The target was the protein component of ribonuclease P from Campylobacter.

Target sequence: MKINKFDSISDAKEFSRVYQNAKKWHCDLAIVYFLESDTSRFAAVASKKIGKAVVRNRVKRVFRAAFSTLSSELKNGIYIFIAKSGADKVPFDKICKNFKWALKRMDSIKQ

Starting minibinder sequence: MTRQELAIEALKSAIRVARKKGKRELEEVLEEILERVENEDSDALINGAVAFLYVHLDKIDDDGDEDGNASMELLDRVAEQ

Backbone model:
């Protein structure tokens, strides 16, 4: 499954057609939103409480990398991860395990 | 404030950001979402609106915009509930 970024207003309009069925899950390092859709999109957002733009952008890159390790197992849809304070200090392997657990709880794994 | 009330205020602030940045089509989408959230207190709807805002506000906001900062703070409060 190819996961695309949100790049355009047409992506926003696509999102606006499905947003009303979003699931939410809290995990230790992120709040995760999932919406089933025919297209697959990923976004990572970092709370301004995490730090300055450099730190926030690093967390976003790490989150995208962690998500990519799981993406072939996932249902099609829109996945949005909101990094919580402290997420910038978590080792990559723990991020991956945390994401997998959360996505299983959200019923996002292919059967 | 309820999750619905917080989301409404976050949407209003985000609309002002979109307007200031000249993002007319995004502003129109946000106004549609605001109307839906004003008329329905649904966790799924509110979760989707919050997720939408996080993604699209993050793309257009800068750290110095008062309305953008207010919207992001309100989003964090909704998401934590």
């Amino acid at each position: 499954m190819k996961i695309n970024k949100f790049d355009s207003i047409s992506d926003a309009k696509e999102f606006s057609r499905v947003y009303q069925n979003a699931k939410k899950w809290h995990c230790d390092l992120a709040i995760v939103y999932f919406l089933e859709s025919d297209t697959s999109r990923f976004a990572a957002v970092a709370s301004k409480k995490i730090g300055k733009a450099v730190v926030r952008n690093r967390v976003k890159r790490v989150f995208r990398a962690a998500f990519s390790t799981l993406s072939s197992e996932l249902k099609n849809g829109i996945y949005i991860f909101i990094a919580k304070s402290g997420a910038d200090k978590v080792p990559f392997d723990k991020i991956c395990k945390n994401f997998k657990w959360a996505l299983k709880r959200m019923d996002s794994i292919k059967q | 404030m309820t999750r619905q009330e917080l989301a409404i205020e976050a949407l209003k602030s985000a609309i002002r950001v979109a307007r200031k940045k000249g993002k007319r089509e995004l502003e129109e989408v946000l106004e549609e979402i605001l109307e839906r959230v004003e008329n329905e207190d649904s966790d799924a709807l509110i979760n989707g609106a919050v997720a939408f805002l996080y993604v699209h506000l993050d793309k257009i906001d800068d750290d110095g915009d008062e309305d953008g900062n207010a919207s992001m703070e309100l989003l964090d409060r909704v998401a934590e509930q």

All structures and outcomes described here were predicted by a model, and none was checked by experiment.

The first variant combined the binder mutations Ile33Trp and Ala79Val, and predicted affinity fell sharply from that of the starting design. In helix 2, Trp33 still lay against target Tyr19 and also reached Ser16. In helix 4, Val79 retained contact with target Ile31 but lost the backbone hydrogen bonds to Lys24 and His26, while binder Tyr54 parted from target Tyr33.

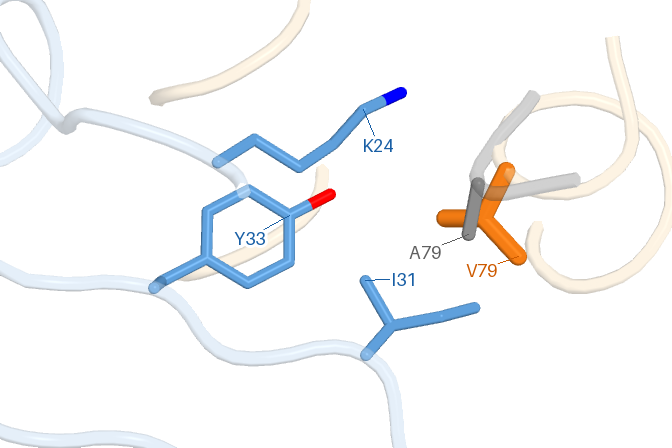
Ala79Val near target Lys24, Ile31 and Tyr33, with the old side chain in gray, the new one in orange and target residues in blue. These views use one predicted model apiece and draw its polar contacts as dashes; only those that persist from model to model count as bonds in the text.

Ile33Met with Arg36Lys was favored by the calculation and replaced the starting design as the current lead. Met33 packed against target Tyr19 as isoleucine had, and Lys36, like arginine, only grazed target Tyr19 and Gln20. Flexible methionine may have fitted the aromatic ring more comfortably, but the contacts offered no clear explanation.

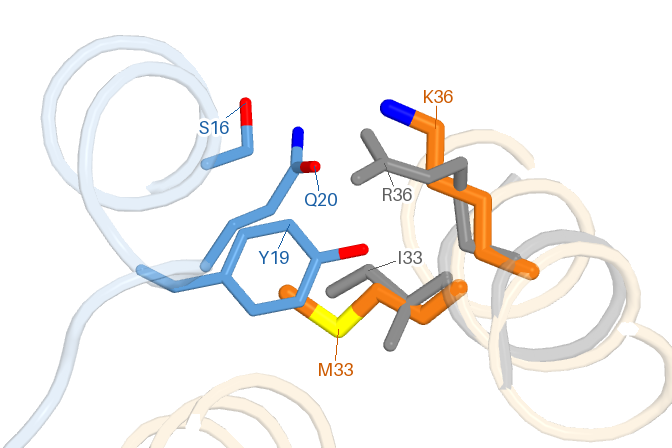
Arg36Lys and Ile33Met beside target Ser16, Tyr19 and Gln20.

Adding Asn47Val and Asp76Asn was expected to give a much weaker binder. Val47, in helix 3, kept target Tyr33 but lost Ala22, and Asn76, in helix 4, no longer hydrogen-bonded to target Ser47. The binder shifted, separating its Tyr54 from target Tyr33 and its Ala79 from target Lys24 and Ile31.

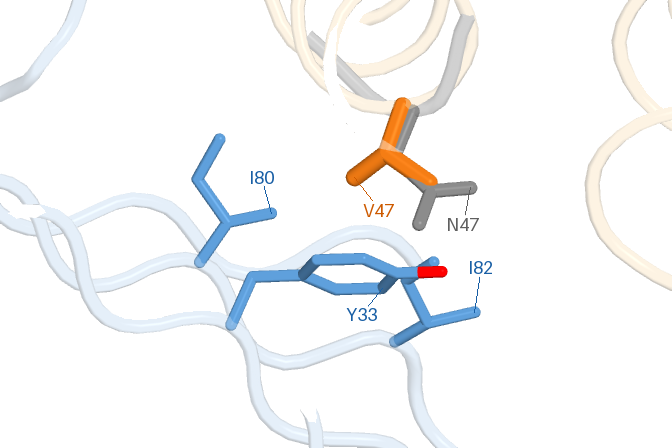
Asn47Val near target Tyr33, Ile80 and Ile82, with the old binder superimposed on the new pose.

The calculation disfavored the reversion Lys36Arg paired with His56Phe. Binder residue 36 remained peripheral. In helix 3, His56 had contacted target Ala12, whereas phenylalanine also reached Phe6 and Phe15. This added hydrophobic contact may have been offset elsewhere, as binder Asn47 lost its packing against target Ala22.

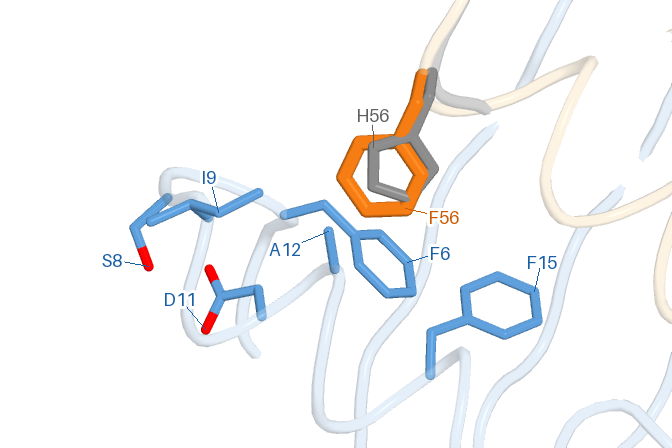
His56Phe among target Phe6, Ile9, Ala12 and Phe15.

With Tyr54Thr and Asp63Glu, the design was far less likely to bind, by the model. Thr54, in helix 3, still met target Val45 and Ile82 but lacked the ring that had reached Tyr33. In the following loop, Glu63 kept the salt bridge to target Arg56 and lost that to Lys48, so conserving charge did not conserve the pairing.

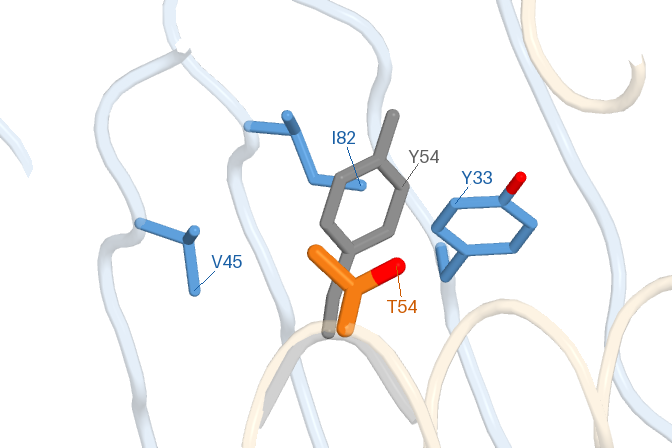
Tyr54Thr facing target Tyr33, Val45 and Ile82.

Ala44Gly and His56Gln raised predicted affinity, and both were carried into the current lead. Near the start of helix 3, Gly44 exchanged alanine's packing against target Asn21 for a main-chain hydrogen bond with Ala22. Gln56 preserved the contact with target Ala12. Binder Asn47 and Lys59 gained hydrogen bonds to the target backbone at Ala22 and Ser10, respectively. The helix appeared better seated at both ends, although neither mutation could be credited alone.

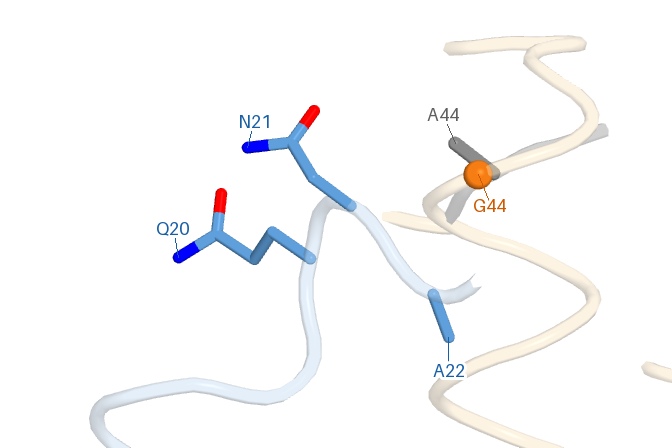
Ala44Gly alongside target Gln20, Asn21 and Ala22.

Gly44Glu together with Asp61Gly was expected to hurt. Glu44 maintained the main-chain bond with target Ala22, which therefore did not require glycine, and added packing against Asn21. Gly61 removed the binder loop's salt bridge to target Lys48 and may have loosened the loop, making it the more plausible cause.

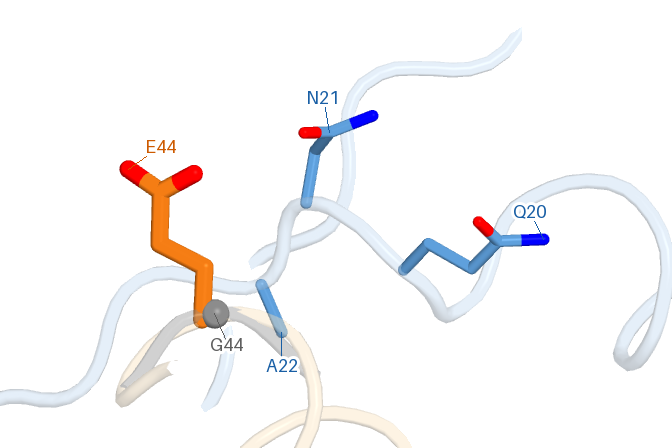
Gly44Glu next to target Gln20, Asn21 and Ala22.

Glu25Asp and Ser42Asp left predicted affinity essentially unchanged and were not retained. Either acid at position 25, in helix 2, only skirted target Lys13, and the loop residue Asp42 came just within reach of target Gln20. Both sites seemed peripheral, although the salt bridge between binder Glu80 and target Lys49 also disappeared.

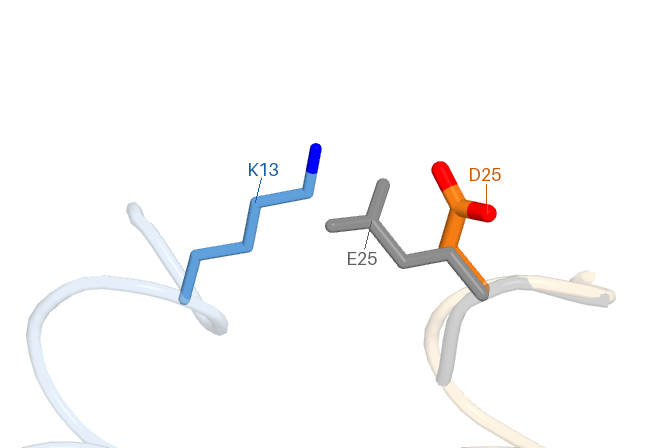
Glu25Asp near target Lys13.

The variant bearing Lys36Tyr and Gly48Phe was expected to be a weaker binder. Tyr36 hardly engaged the target. In helix 3, where glycine had made only glancing contact, Phe48 packed against target Ala12, Phe15, Tyr19 and Leu35. Its bulk may have displaced its neighbors, since binder Met33 left target Tyr19, and binder Gly44 and Leu45 lost their main-chain bonds with target Ala22 and Gln20.

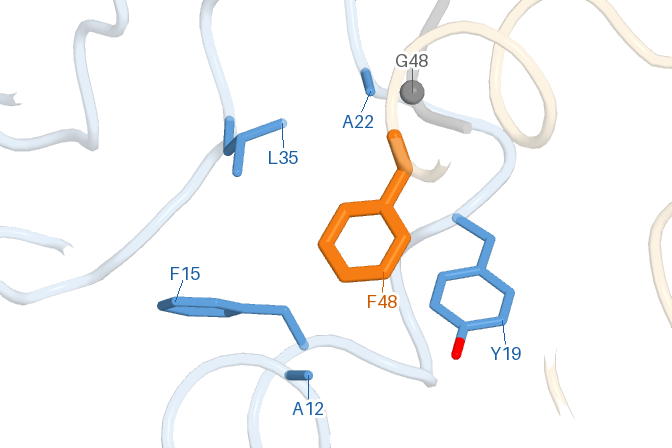
Gly48Phe amid target Ala12, Phe15, Tyr19, Ala22 and Leu35.

On introduction of Asp43Asn and Leu45Tyr, predicted affinity fell. At the start of helix 3, residue 43 stayed marginal to target Ala22. Tyr45 covered target Tyr19 and Gln20 as leucine had, but the main-chain bonds from binder residues 44 and 45 were lost, suggesting that the ring held the backbones apart.

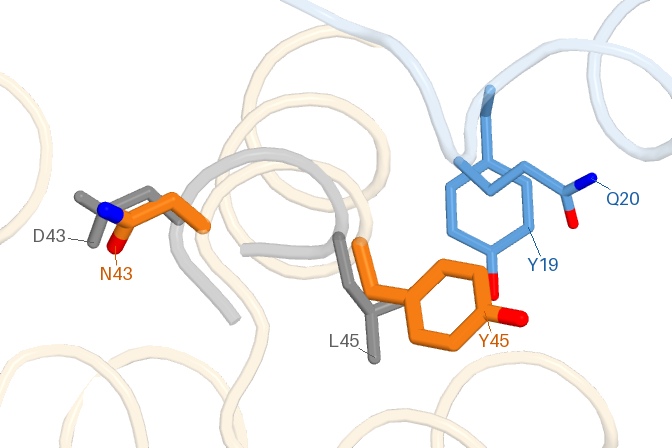
Leu45Tyr and Asp43Asn with target Tyr19 and Gln20.

Leu45Phe with Gly68Arg was strongly disfavored by the calculation. Like tyrosine, Phe45 preserved packing against target Tyr19 and Gln20 while the same main-chain bonds disappeared. In helix 4, Gly68 had brushed target Lys48, whereas arginine found no stable partner. A positive charge near that lysine may have added to the penalty.

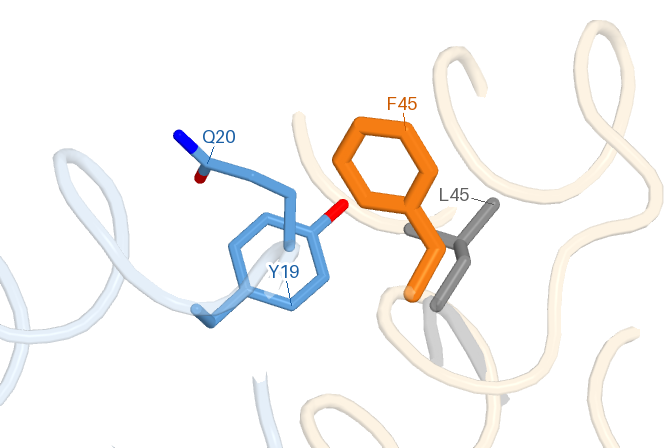
Leu45Phe against target Tyr19 and Gln20.

Asn47Tyr and Tyr54Met made binding much less likely, by the model. Tyr47 added packing against target Lys24 but gave up asparagine's hydrogen bond to the backbone of target Ala22. Met54, like threonine earlier, held target Val45 and Ile82 without Tyr33, which also lost contact with binder Val50. Hydrophobicity alone appeared insufficient to replace the binder's Tyr54.

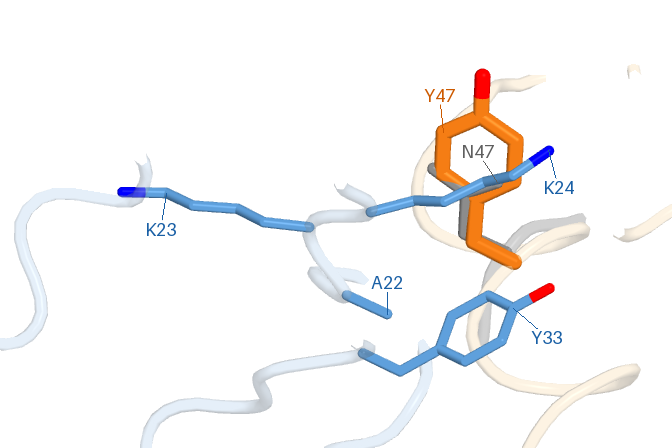
Asn47Tyr beside target Ala22, Lys23, Lys24 and Tyr33.

Gly44Gln and Gln56Phe were, as a pair, expected neither to help nor to hurt, and the current lead stood. Gln44 kept the main-chain bond with target Ala22 and also met Asn21. Phe56 spread beyond target Ala12 to Ile9, Ser10, Asp11 and Phe15, but binder Glu25 now lay near target Asp11, and their repulsion may have cancelled any gain.

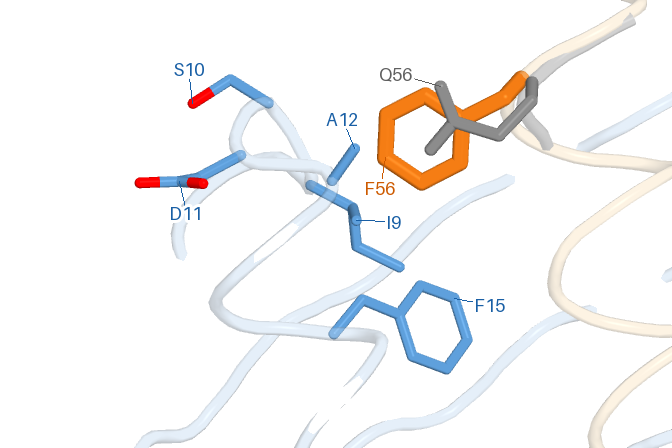
Gln56Phe among target Ile9, Ser10, Asp11, Ala12 and Phe15.

Asp63Ile combined with Glu80Lys lowered predicted affinity. Asp63 had formed salt bridges with target Lys48 and Arg56, whereas isoleucine made no lasting contact. In helix 4, Lys80 forfeited the bridge to target Lys49 and merely grazed His26. Both mutations withdrew negative charge from a basic surface, which probably explained the decline.

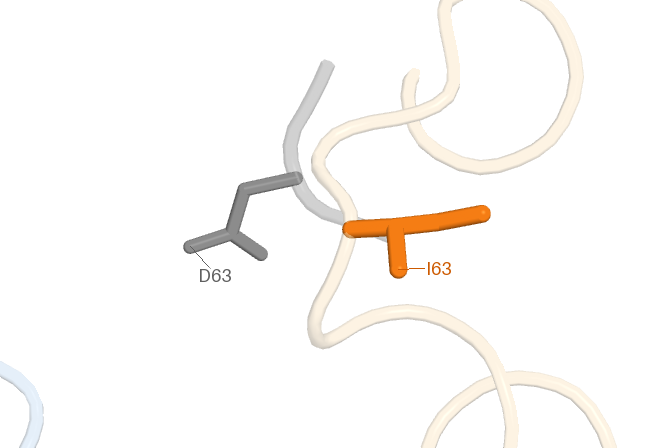
Asp63Ile with the old binder superimposed on the new pose and no target residue near enough to be drawn.

The model rated the variant with Leu45Ile and Asn69Leu less likely to bind. Ile45 reproduced leucine's packing and its main-chain bond with target Gln20. Leu69, in helix 4, could not replace asparagine's hydrogen bond to target Lys48, which also lost its salt bridge with binder Asp61. The contacts thus pointed toward position 69.

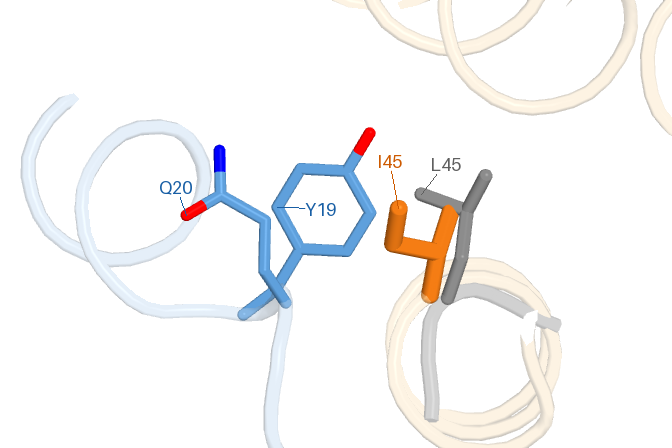
Leu45Ile next to target Tyr19 and Gln20.

Asp58Leu and Ala79Gln were expected to hurt considerably. Leu58, in helix 3, still rested on target Val45 but could not form aspartate's salt bridge with Lys60. Gln79 kept target Ile31 and traded the backbone hydrogen bond to Lys24 for a bond to Tyr33. As in the Val79 variant, binder Tyr54 lost target Tyr33, suggesting little room for enlargement at position 79.

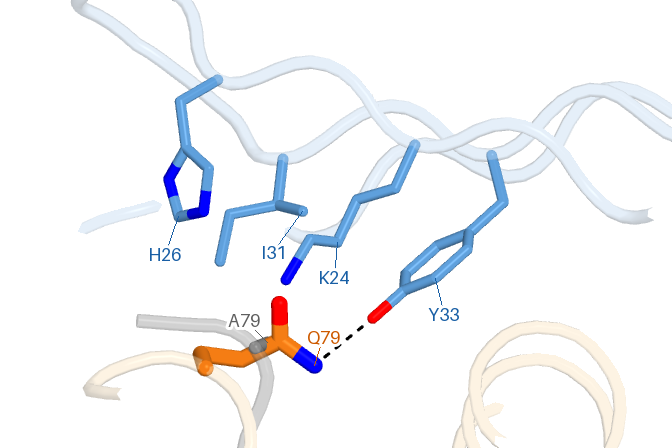
Ala79Gln near target Lys24, His26, Ile31 and Tyr33.

Leu45Pro with Asp61His was expected to yield a weaker binder. Pro45 retained only packing against target Gln20, consistent with proline having no backbone amide hydrogen to donate. Binder Gly44 and Asn47 also lost their hydrogen bonds to target Ala22. In the loop, His61 reduced the salt bridge with target Lys48 to a faint contact.

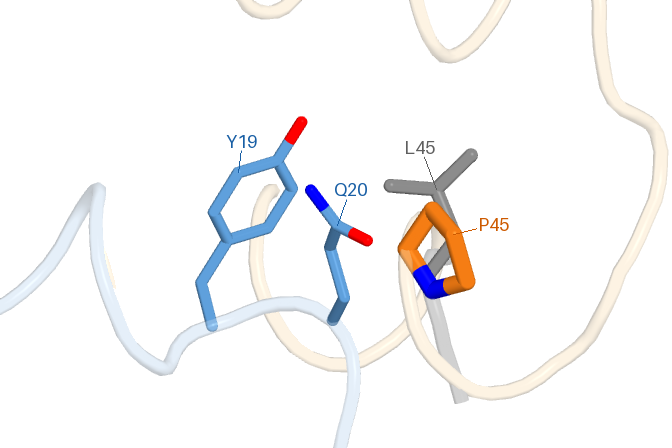
Leu45Pro beside target Tyr19 and Gln20.

With Tyr54His and Asp58Glu, predicted affinity fell steeply. Glu58 preserved the salt bridge to target Lys60 and added a hydrogen bond to the backbone of Ala46. The smaller, more polar His54 kept target Val45 and Ile82, but both it and binder Val50 lost target Tyr33, which seemed to outweigh the new bond.

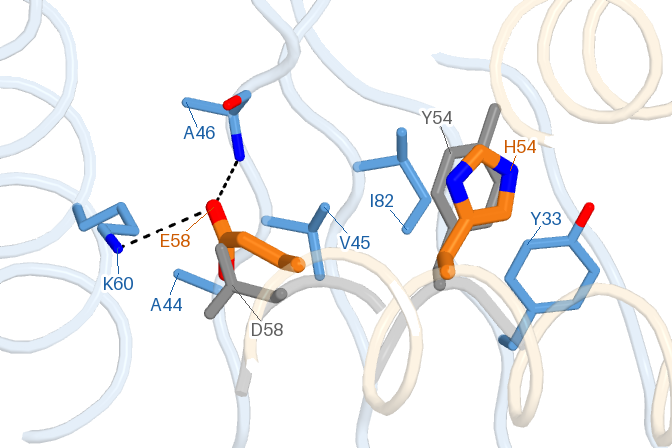
Asp58Glu and Tyr54His facing target Tyr33, Val45, Ala46, Lys60 and Ile82.

Arg3Glu with Lys36His was neither favored nor disfavored by the calculation, and was not adopted. Glu3, in helix 1, removed a positive charge from beside target Lys24, and His36 hydrogen-bonded to target Tyr19, which lysine had only brushed. These gains may have been balanced by binder Val55 and Lys59 moving from target Phe15 and Ser10 to Phe6.

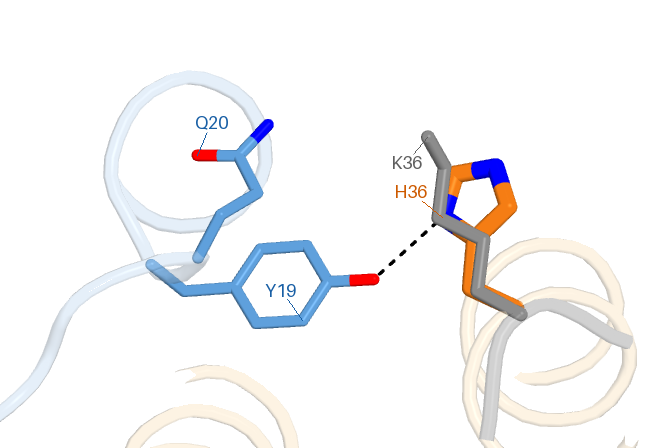
Lys36His near target Tyr19 and Gln20.

The best design overall carried Ile33Met, Arg36Lys, Ala44Gly and His56Gln. Its interface was modelled with confidence, and it was expected to be a much stronger binder than the starting design.

Final sequence: MTRQELAIEALKSAIRVARKKGKRELEEVLEEMLEKVENEDSDGLINGAVAFLYVQLDKIDDDGDEDGNASMELLDRVAEQ

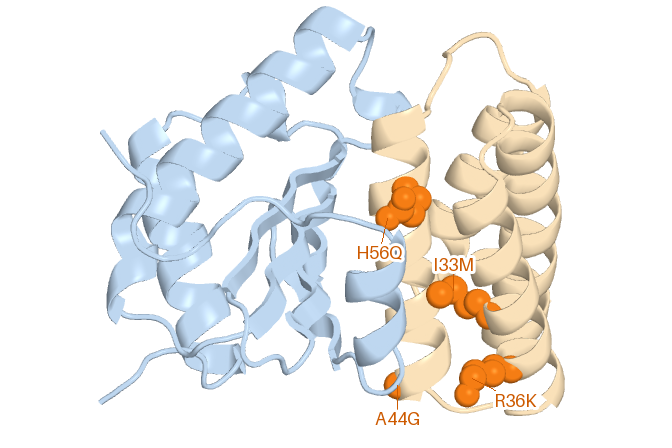
The final complex, with the target in pale blue, the binder in pale orange and side chains that differ from the start as orange spheres.

Because mutations came in pairs, preferences at single positions remained inferences. The predictions favored an interface carried by binder helix 3, with Tyr54 spanning target Tyr33, Val45 and Ile82, supported by hydrophobic Val50, Ala51, Phe52 and Val55. At the start of that helix, they favored close hydrogen bonding to the backbone of target Gln20 and Ala22, obtained with Gly44, an aliphatic residue at 45 and Asn47. Binder Met33 and Gln56 suited the flanks, against target Tyr19 and Ala12, although positions 44 and 56 tolerated some variation. A small residue at binder position 79 suited the surface around target Ile31.

Opposite the target's basic Lys48, Arg56 and Lys60, the predictions favored aspartates at binder positions 58, 61 and 63, with polar Asn69 and Asp76 bonding to target Lys48 and Ser47. They argued against removing these polar groups, replacing binder Tyr54, placing an aromatic residue or proline at 45, or adding bulk at 48 or 79, where larger side chains were accompanied by the loss of backbone hydrogen bonds.